Side-chain replacements in a minibinder against a DinB family protein

A histidine on a helix of the target, a bacterial DinB family protein, sits in the middle of this site. The starting design, a 71-residue minibinder, reaches it from both its first and second helices. The structures and binding effects described here all come from computation rather than measurement.

Target sequence: MDKLSHKVANGFIHAYGDFARRVHALSENLSEDQFWSKPYPYGNSFGHLALHIIGNLNYYIGAQIANTGYERDREREFTEETRPSKEEVLRRLDEAVALVLATIETQTAETWSNQYEAAGAGDIVKDRFSIILRCAAHFHHHAGQMIYLEKELSK

Starting binder: SEGWSEEFQEAMSLYLDAFGEELAKIEDPEVLEFYKLLAARGLILHAREFGEEISEEEARELVDQAVEEAQ

Predicted structure:
Amino acid sequence: MDKLSHKVANGFIHAYGDFARRVHALSENLSEDQFWSKPYPYGNSFGHLALHIIGNLNYYIGAQIANTGYERDREREFTEETRPSKEEVLRRLDEAVALVLATIETQTAETWSNQYEAAGAGDIVKDRFSIILRCAAHFHHHAGQMIYLEKELSK
Amino acid sequence: SEGWSEEFQEAMSLYLDAFGEELAKIEDPEVLEFYKLLAARGLILHAREFGEEISEEEARELVDQAVEEAQ
Repeated sequence: MDKLSHKVANGFIHAYGDFARRVHALSENLSEDQFWSKPYPYGNSFGHLALHIIGNLNYYIGAQIANTGYERDREREFTEETRPSKEEVLRRLDEAVALVLATIETQTAETWSNQYEAAGAGDIVKDRFSIILRCAAHFHHHAGQMIYLEKELSK
Repeated sequence: SEGWSEEFQEAMSLYLDAFGEELAKIEDPEVLEFYKLLAARGLILHAREFGEEISEEEARELVDQAVEEAQ
């Protein structure tokens, strides 16, 4: 059980870190204007997707597991109009990811199974493992959208 | 054709191409299978953004095919 717990933690640590590095790499090719541009009539800008990832991680893991006191405004993640700089948004992403990694590192075989409930998590999410997995899939999903956004914007 | 909008078909193609290219770079088969799991769940979320549903089986098949085509 301790060996399996370490493999699970290392798998998530690798994945969350990899997704963060990928977002940084993609953003290097975007100007500030491109970072906030919506090139498709559907979907969001790269910047709004980044704010959404940040809010998701800070809420479901930061507030609800690590007890950070983060208060999420999910609607603003998609409607933000002040256009924080790319550097500021990426700094917030790095802070959220660092918090996630630190939280994962403290999990044991027992605490992975701790009951989890949070507004917005839904009935399928029952424990810390399932919400950390859901957040990883969510991060990966939006990173995938960022990949094709960067390709379109860099043309 | 009658099930999916043109916008969803375009977004799906872009998404699968992006993930196919990215996942095809992964050499460790255990890591690749884990990322395929994440990508399949992400594909379901992506479809829902367009009001569409796809099964876990269909999502996995699409991801597997996208990776194979990129290799």

That histidine is the target's His141. Binder helix 1 runs past it from the target's loop residues Tyr40 and Tyr42 to Ile147 and Arg22, while helix 2 extends to the target's Ala15, Asp18 and Phe19. Every replacement is in the binder, and each variant is compared with its parent sequence, the best design so far.

R41E and H46E, applied together to helix 2, yield a looser predicted binder. The binder's Arg41 only grazes target Ala137, and Glu41 finds no lasting partner. Glu46 keeps the histidine's contacts with target His141 and Gln145 but trades packing against Tyr148 for a hydrogen bond. Partly burying a carboxylate may be the cost, though the two replacements are not separated.

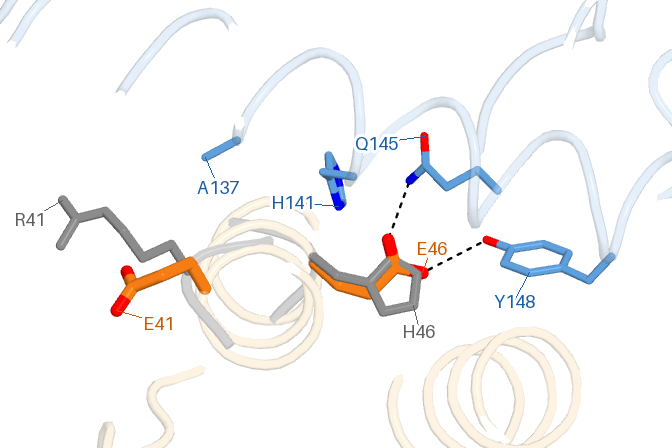
R41E and H46E, with old side chains in gray, new ones in orange, and target Ala137, His141, Gln145 and Tyr148 in blue. These views use one predicted model apiece and draw its polar contacts as dashes; the text follows the consensus of the predictions, so the two can differ.

For A11S with A18L in helix 1, the predicted effect on binding is strongly unfavorable. In the parent sequence, Ala11 rests against target Tyr42 and Ala18 against target Ile147. The variant cannot be placed reliably, so there are no new contacts to read. Leucine may crowd the target helix, or serine may suit an aromatic neighbor poorly.

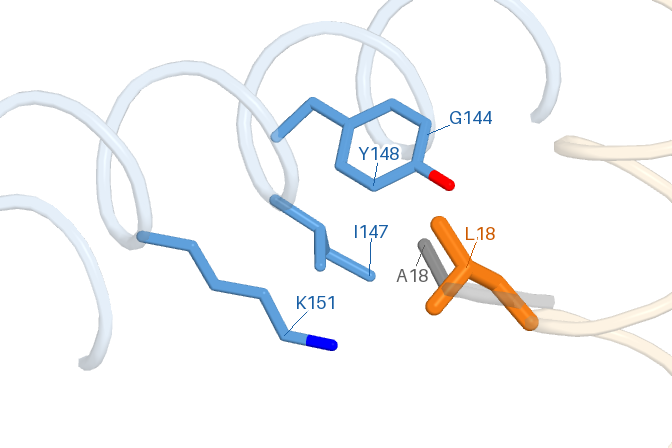
A18L beside target Gly144, Ile147, Tyr148 and Lys151.

When E30A is introduced into helix 2, predicted binding improves. Neither side chain holds a contact with the target, and elsewhere binder Phe34 loses its packing against target Phe12, as does binder Leu38 against target Ala136. The contacts do not explain the gain. E30A is carried forward.

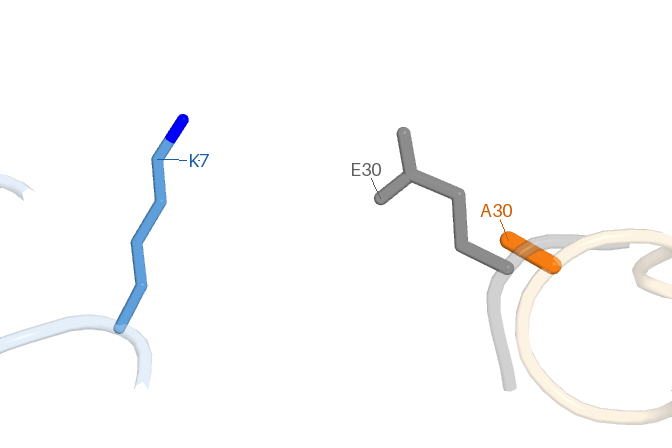
E30A, shown with target Lys7.

Y15W in helix 1 is predicted to yield a much looser binder. The binder's Tyr15 hydrogen-bonds to target His141 and lies against Gln145 and Tyr148. Tryptophan keeps these interactions and also reaches target Gly144 and the His141 backbone. Contacts shift elsewhere, however, with binder Glu10 losing its hydrogen bond to target Tyr42. The larger ring may fit only by disturbing the rest of the interface.

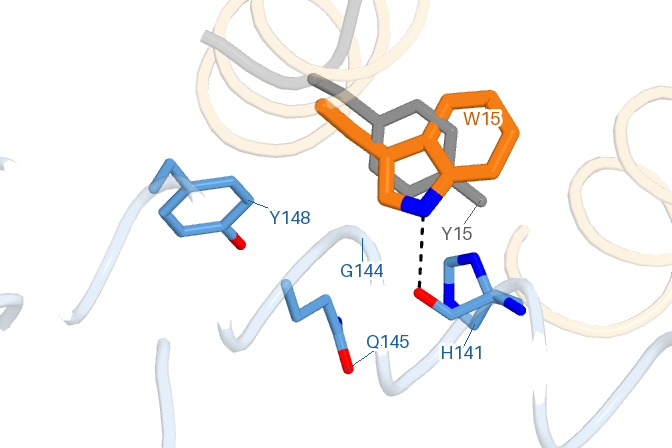
Y15W among target His141, Gly144, Gln145 and Tyr148.

The computed verdict on A11G is strongly unfavorable. Glycine removes the methyl group that meets target Tyr42, and no dependable bound structure emerges. Both the lost packing and glycine's tendency to loosen a helix are plausible causes.

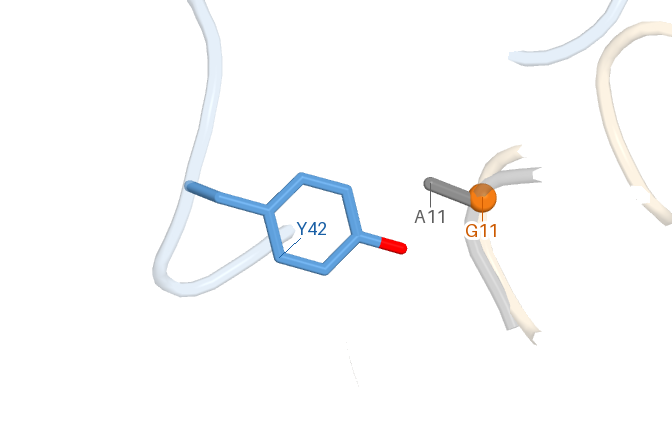
A11G near target Tyr42, with the variant overlaid on the parent's pose.

When L14N and H46L are introduced, modelled binding is greatly weakened. The binder's Leu14 normally lies against target Tyr40 and Tyr148, while its His46 hydrogen-bonds to target Gln145. The variant has no trustworthy placement. It makes a nonpolar contact polar and a polar one nonpolar, and either mismatch could be responsible.

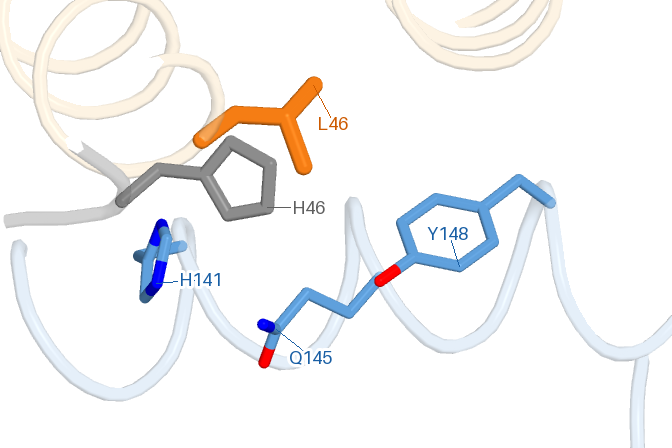
H46L beside target His141, Gln145 and Tyr148.

E10K, E22Q and L45F together yield a tighter predicted binder. On helix 1, Lys10 gives up the glutamate's hydrogen bond to target Tyr42, and Gln22 loses the salt bridge to target Arg22 while staying against Ile147. On helix 2, Leu45 meets only target His141, whereas Phe45 also covers Arg134, Ala137 and His138. That broader packing may outweigh the polar losses, although this variant does not isolate it. All three replacements join the parent sequence.

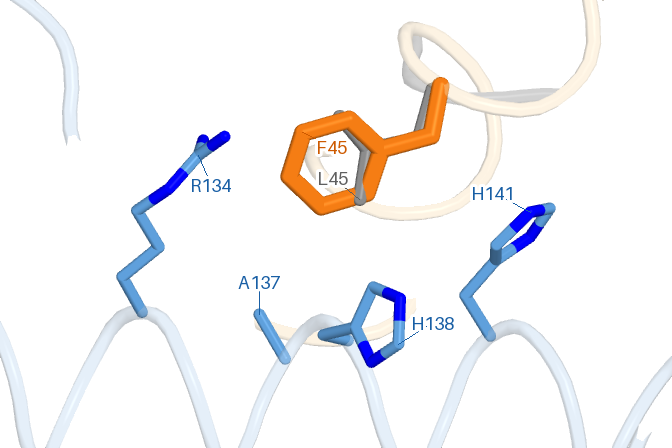
L45F with target Arg134, Ala137, His138 and His141.

For L14R, A18K and F19I in helix 1, the prediction is strongly unfavorable. In the parent sequence, Leu14 meets target Tyr40 and Tyr148, Ala18 meets Ile147, and the binder's Phe19 covers target His140 and Gly144. No convincing complex forms in the model. Long cationic side chains and the loss of a flat ring probably suit these packing surfaces poorly.

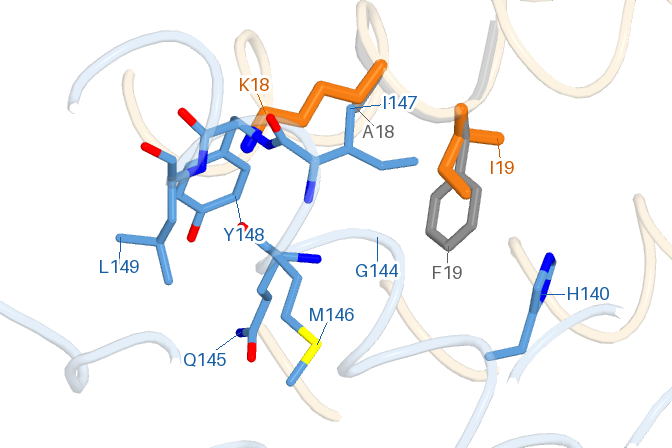
F19I and A18K overlaid on the parent's pose, near target His140, Gly144, Ile147 and Tyr148.

Introducing E7L, A11V and Q22I sharply weakens predicted binding. The binder's Glu7 and Ala11 both touch target Tyr42, and its Gln22 touches Ile147, but the variant's position is too uncertain to assign contacts. Valine and isoleucine branch at the beta carbon and favor helices less than the residues they replace, so helix 1 itself may suffer.

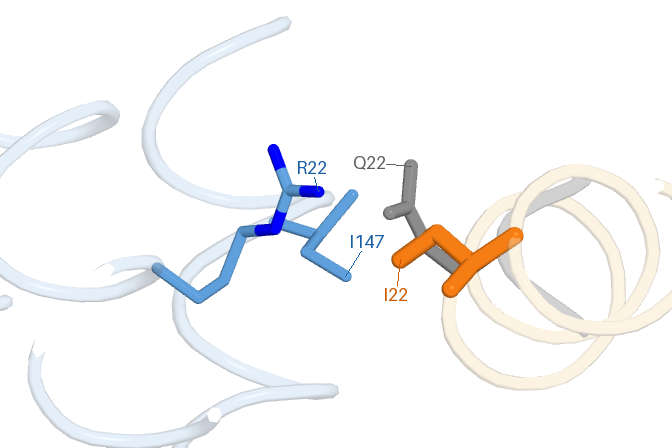
Q22I overlaid on the parent's pose, beside target Arg22 and Ile147.

Q22E yields a binder predicted to be about equivalent to the parent sequence, which keeps Gln22. Glutamate restores the salt bridge to target Arg22 and still lies against Ile147. The ion pair apparently adds little, perhaps because water competes for it. This also suggests that the earlier gain comes from E10K, L45F or both.

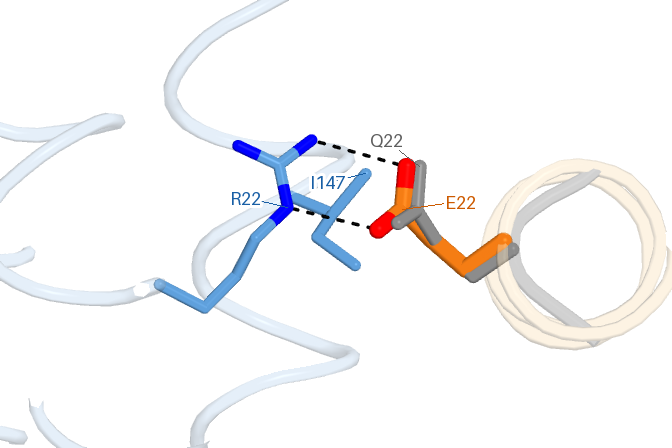
Q22E beside target Arg22 and Ile147.

The computed effect of L14N, F19L and L38A is strongly unfavorable. The binder's Leu38, on helix 2, sits among target Phe19, Ala137 and His140, while its Leu14 and Phe19 provide hydrophobic packing from helix 1. The variant has no reliable docking. Trimming or polarizing all three probably removes too much nonpolar contact, though their individual shares are unknown.

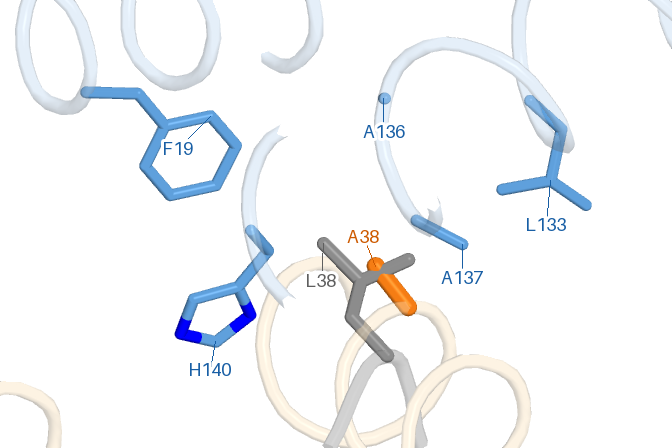
L38A among target Phe19, Leu133, Ala136, Ala137 and His140.

With F19N and G42N introduced, binding is expected to be far weaker. The binder loses the ring that covers target His140 and Gly144. It also gains a side chain at Gly42, where helix 2 comes close enough for its backbone to hydrogen-bond to target His141. The bound arrangement is unresolved, so lost packing and crowding both remain inferences.

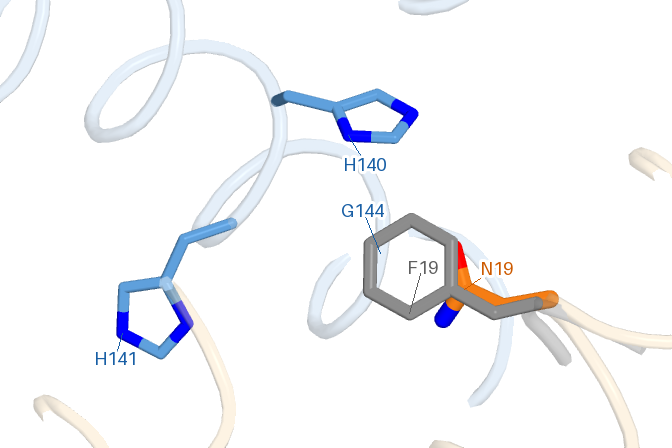
F19N overlaid on the parent's pose, near target His140, His141 and Gly144.

A18L with F50R yields a far looser binder in the prediction. The parent's Ala18 meets target Ile147, and its Phe50, on helix 2, meets target Tyr42. The variant cannot be positioned with confidence. Every enlargement of Ala18 so far accompanies a large loss, which suggests limited room, but other replacements are always present.

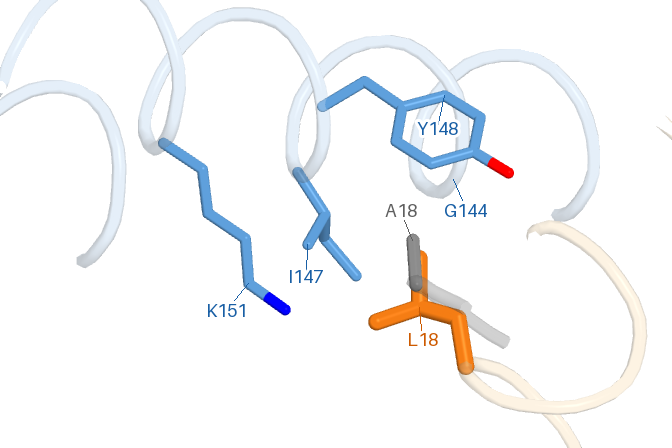
A18L with target Gly144, Ile147, Tyr148 and Lys151.

For Q22I with Y35G, the predicted call is strongly unfavorable. The binder's Tyr35 lays its ring against target Ala15 and Phe19 and hydrogen-bonds to Asp18. Glycine can replace neither side-chain role and may loosen helix 2. No credible complex is available to confirm this, and isoleucine opposite target Ile147 may contribute too.

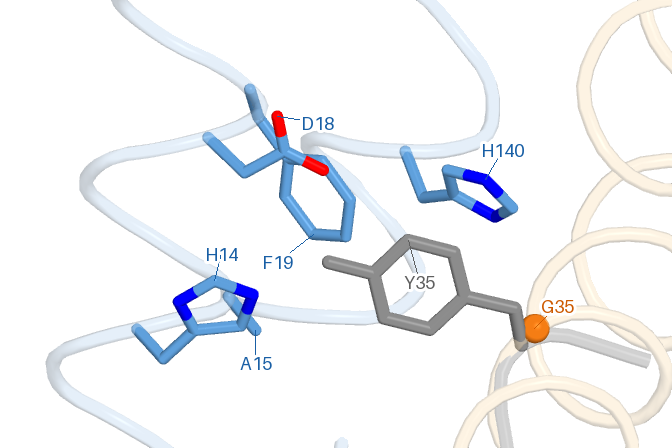
Y35G overlaid on the parent's pose, near target His14, Ala15, Asp18 and Phe19.

When Y15Q is introduced, predicted binding improves. Like tyrosine, the binder's Gln15 hydrogen-bonds to target His141 and touches Tyr148, but it also bonds to the target backbone at His141 and Gln145 and lies against Gly144. A slim, flexible amide seems to fit this polar spot better than a ring, consistent with the tryptophan result. The gain comes even though binder His46 lets go of target Gln145 and binder Phe19 leaves Gly144. Y15Q is carried forward.

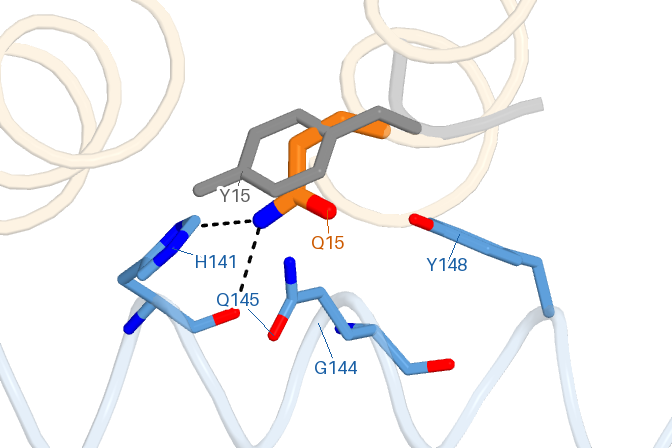
Y15Q among target His141, Gly144, Gln145 and Tyr148.

A11F and A30E together yield a tighter predicted binder. Where the binder's Ala11 touches target Tyr42, Phe11 reaches Tyr40 and Tyr148. Elsewhere, binder Lys10 gains target Tyr40 and binder Phe34 gains Leu133, while Gln15 gives up some hydrogen bonding and Phe45 leaves target Ala137. Glu30 has no lasting target contact and reverses an earlier favorable replacement, so the aromatic packing is the likelier cause, though it is not tested alone. Both are kept.

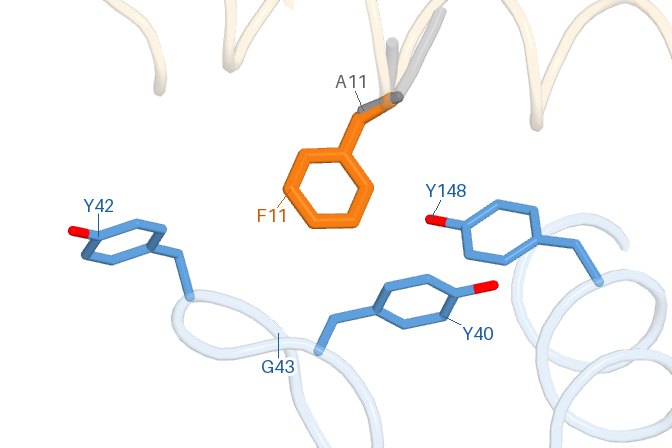
A11F beside target Tyr40, Tyr42, Gly43 and Tyr148.

The modelled effect of A39L with L43Y in helix 2 is strongly unfavorable. The binder's Ala39 and Leu43 only brush target His140 and His141, respectively, and the variant has no dependable placement, so contacts explain little. Larger side chains may disturb the binder's own packing or hold it off the histidines.

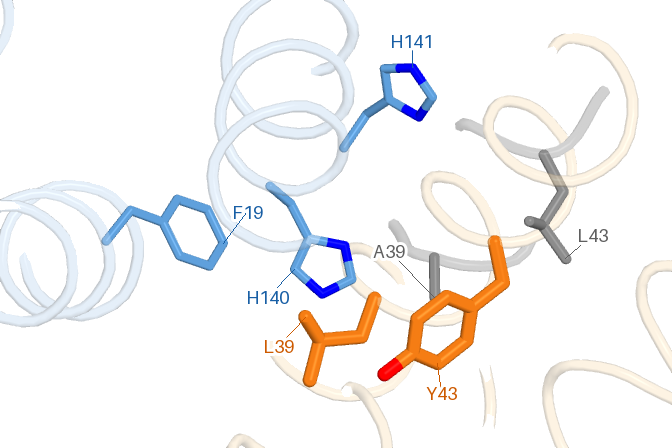
A39L and L43Y near target Phe19, His140 and His141.

When F34M, L38P and R41Q are introduced, predicted binding is greatly weakened. The parent's Phe34 meets target Phe12 and Leu133, its Leu38 sits among target Phe19, Ala136, Ala137 and His140, and its Arg41 skims the surface. The model finds no secure bound position. Proline within helix 2 is the natural suspect, since it removes the leucine and interrupts backbone hydrogen bonding, but it is not isolated.

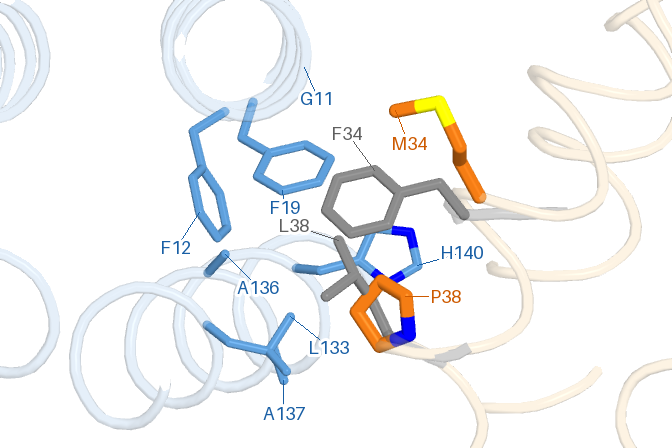
L38P and F34M overlaid on the parent's pose, near target Phe12, Phe19, Leu133, Ala137 and His140.

The best design overall carries E10K, A11F, Y15Q, E22Q and L45F, with position 30 back at its original glutamate. It is predicted to bind far better than the starting design, and its interface is modelled with confidence.

Final binder: SEGWSEEFQKFMSLQLDAFGEQLAKIEDPEVLEFYKLLAARGLIFHAREFGEEISEEEARELVDQAVEEAQ

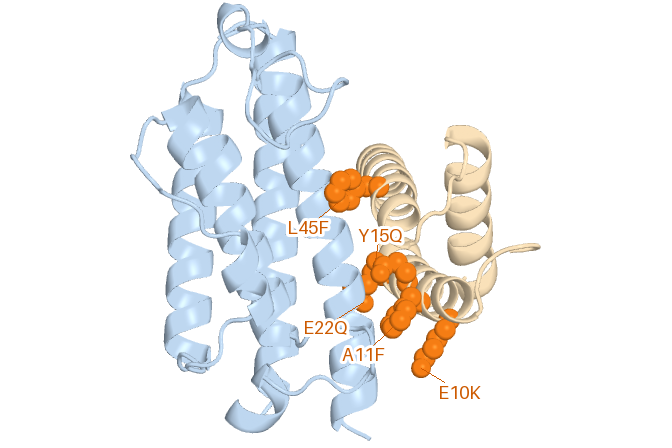
The final complex, with the target in pale blue, the binder in pale orange, and side chains that differ from the start as orange spheres.

Against this target, the predictions favor a polar center with hydrophobic packing on either side. At the center, binder Gln15 and His46 hydrogen-bond to target His141, and position 15 prefers glutamine to tyrosine or tryptophan. On one side, an aromatic residue at binder position 11 and leucine at 14 cover target Tyr40 and Tyr148. On the other, the binder's Phe19, Phe34, Tyr35 and Leu38 cover the surface around target His140, Phe19 and Phe12, with Tyr35 also bonding to target Asp18. Phenylalanine at binder position 45 belongs to a favored combination, while glutamine and glutamate serve about equally at 22.

The predictions disfavor tryptophan at binder position 15 and glycine at 11. On the less direct evidence of combined replacements, they also argue against added bulk at 18, 39, 42 and 43, polar or smaller residues at 14, 19 and 38, replacing His46, and putting glycine, proline or beta-branched residues at the helical contact positions.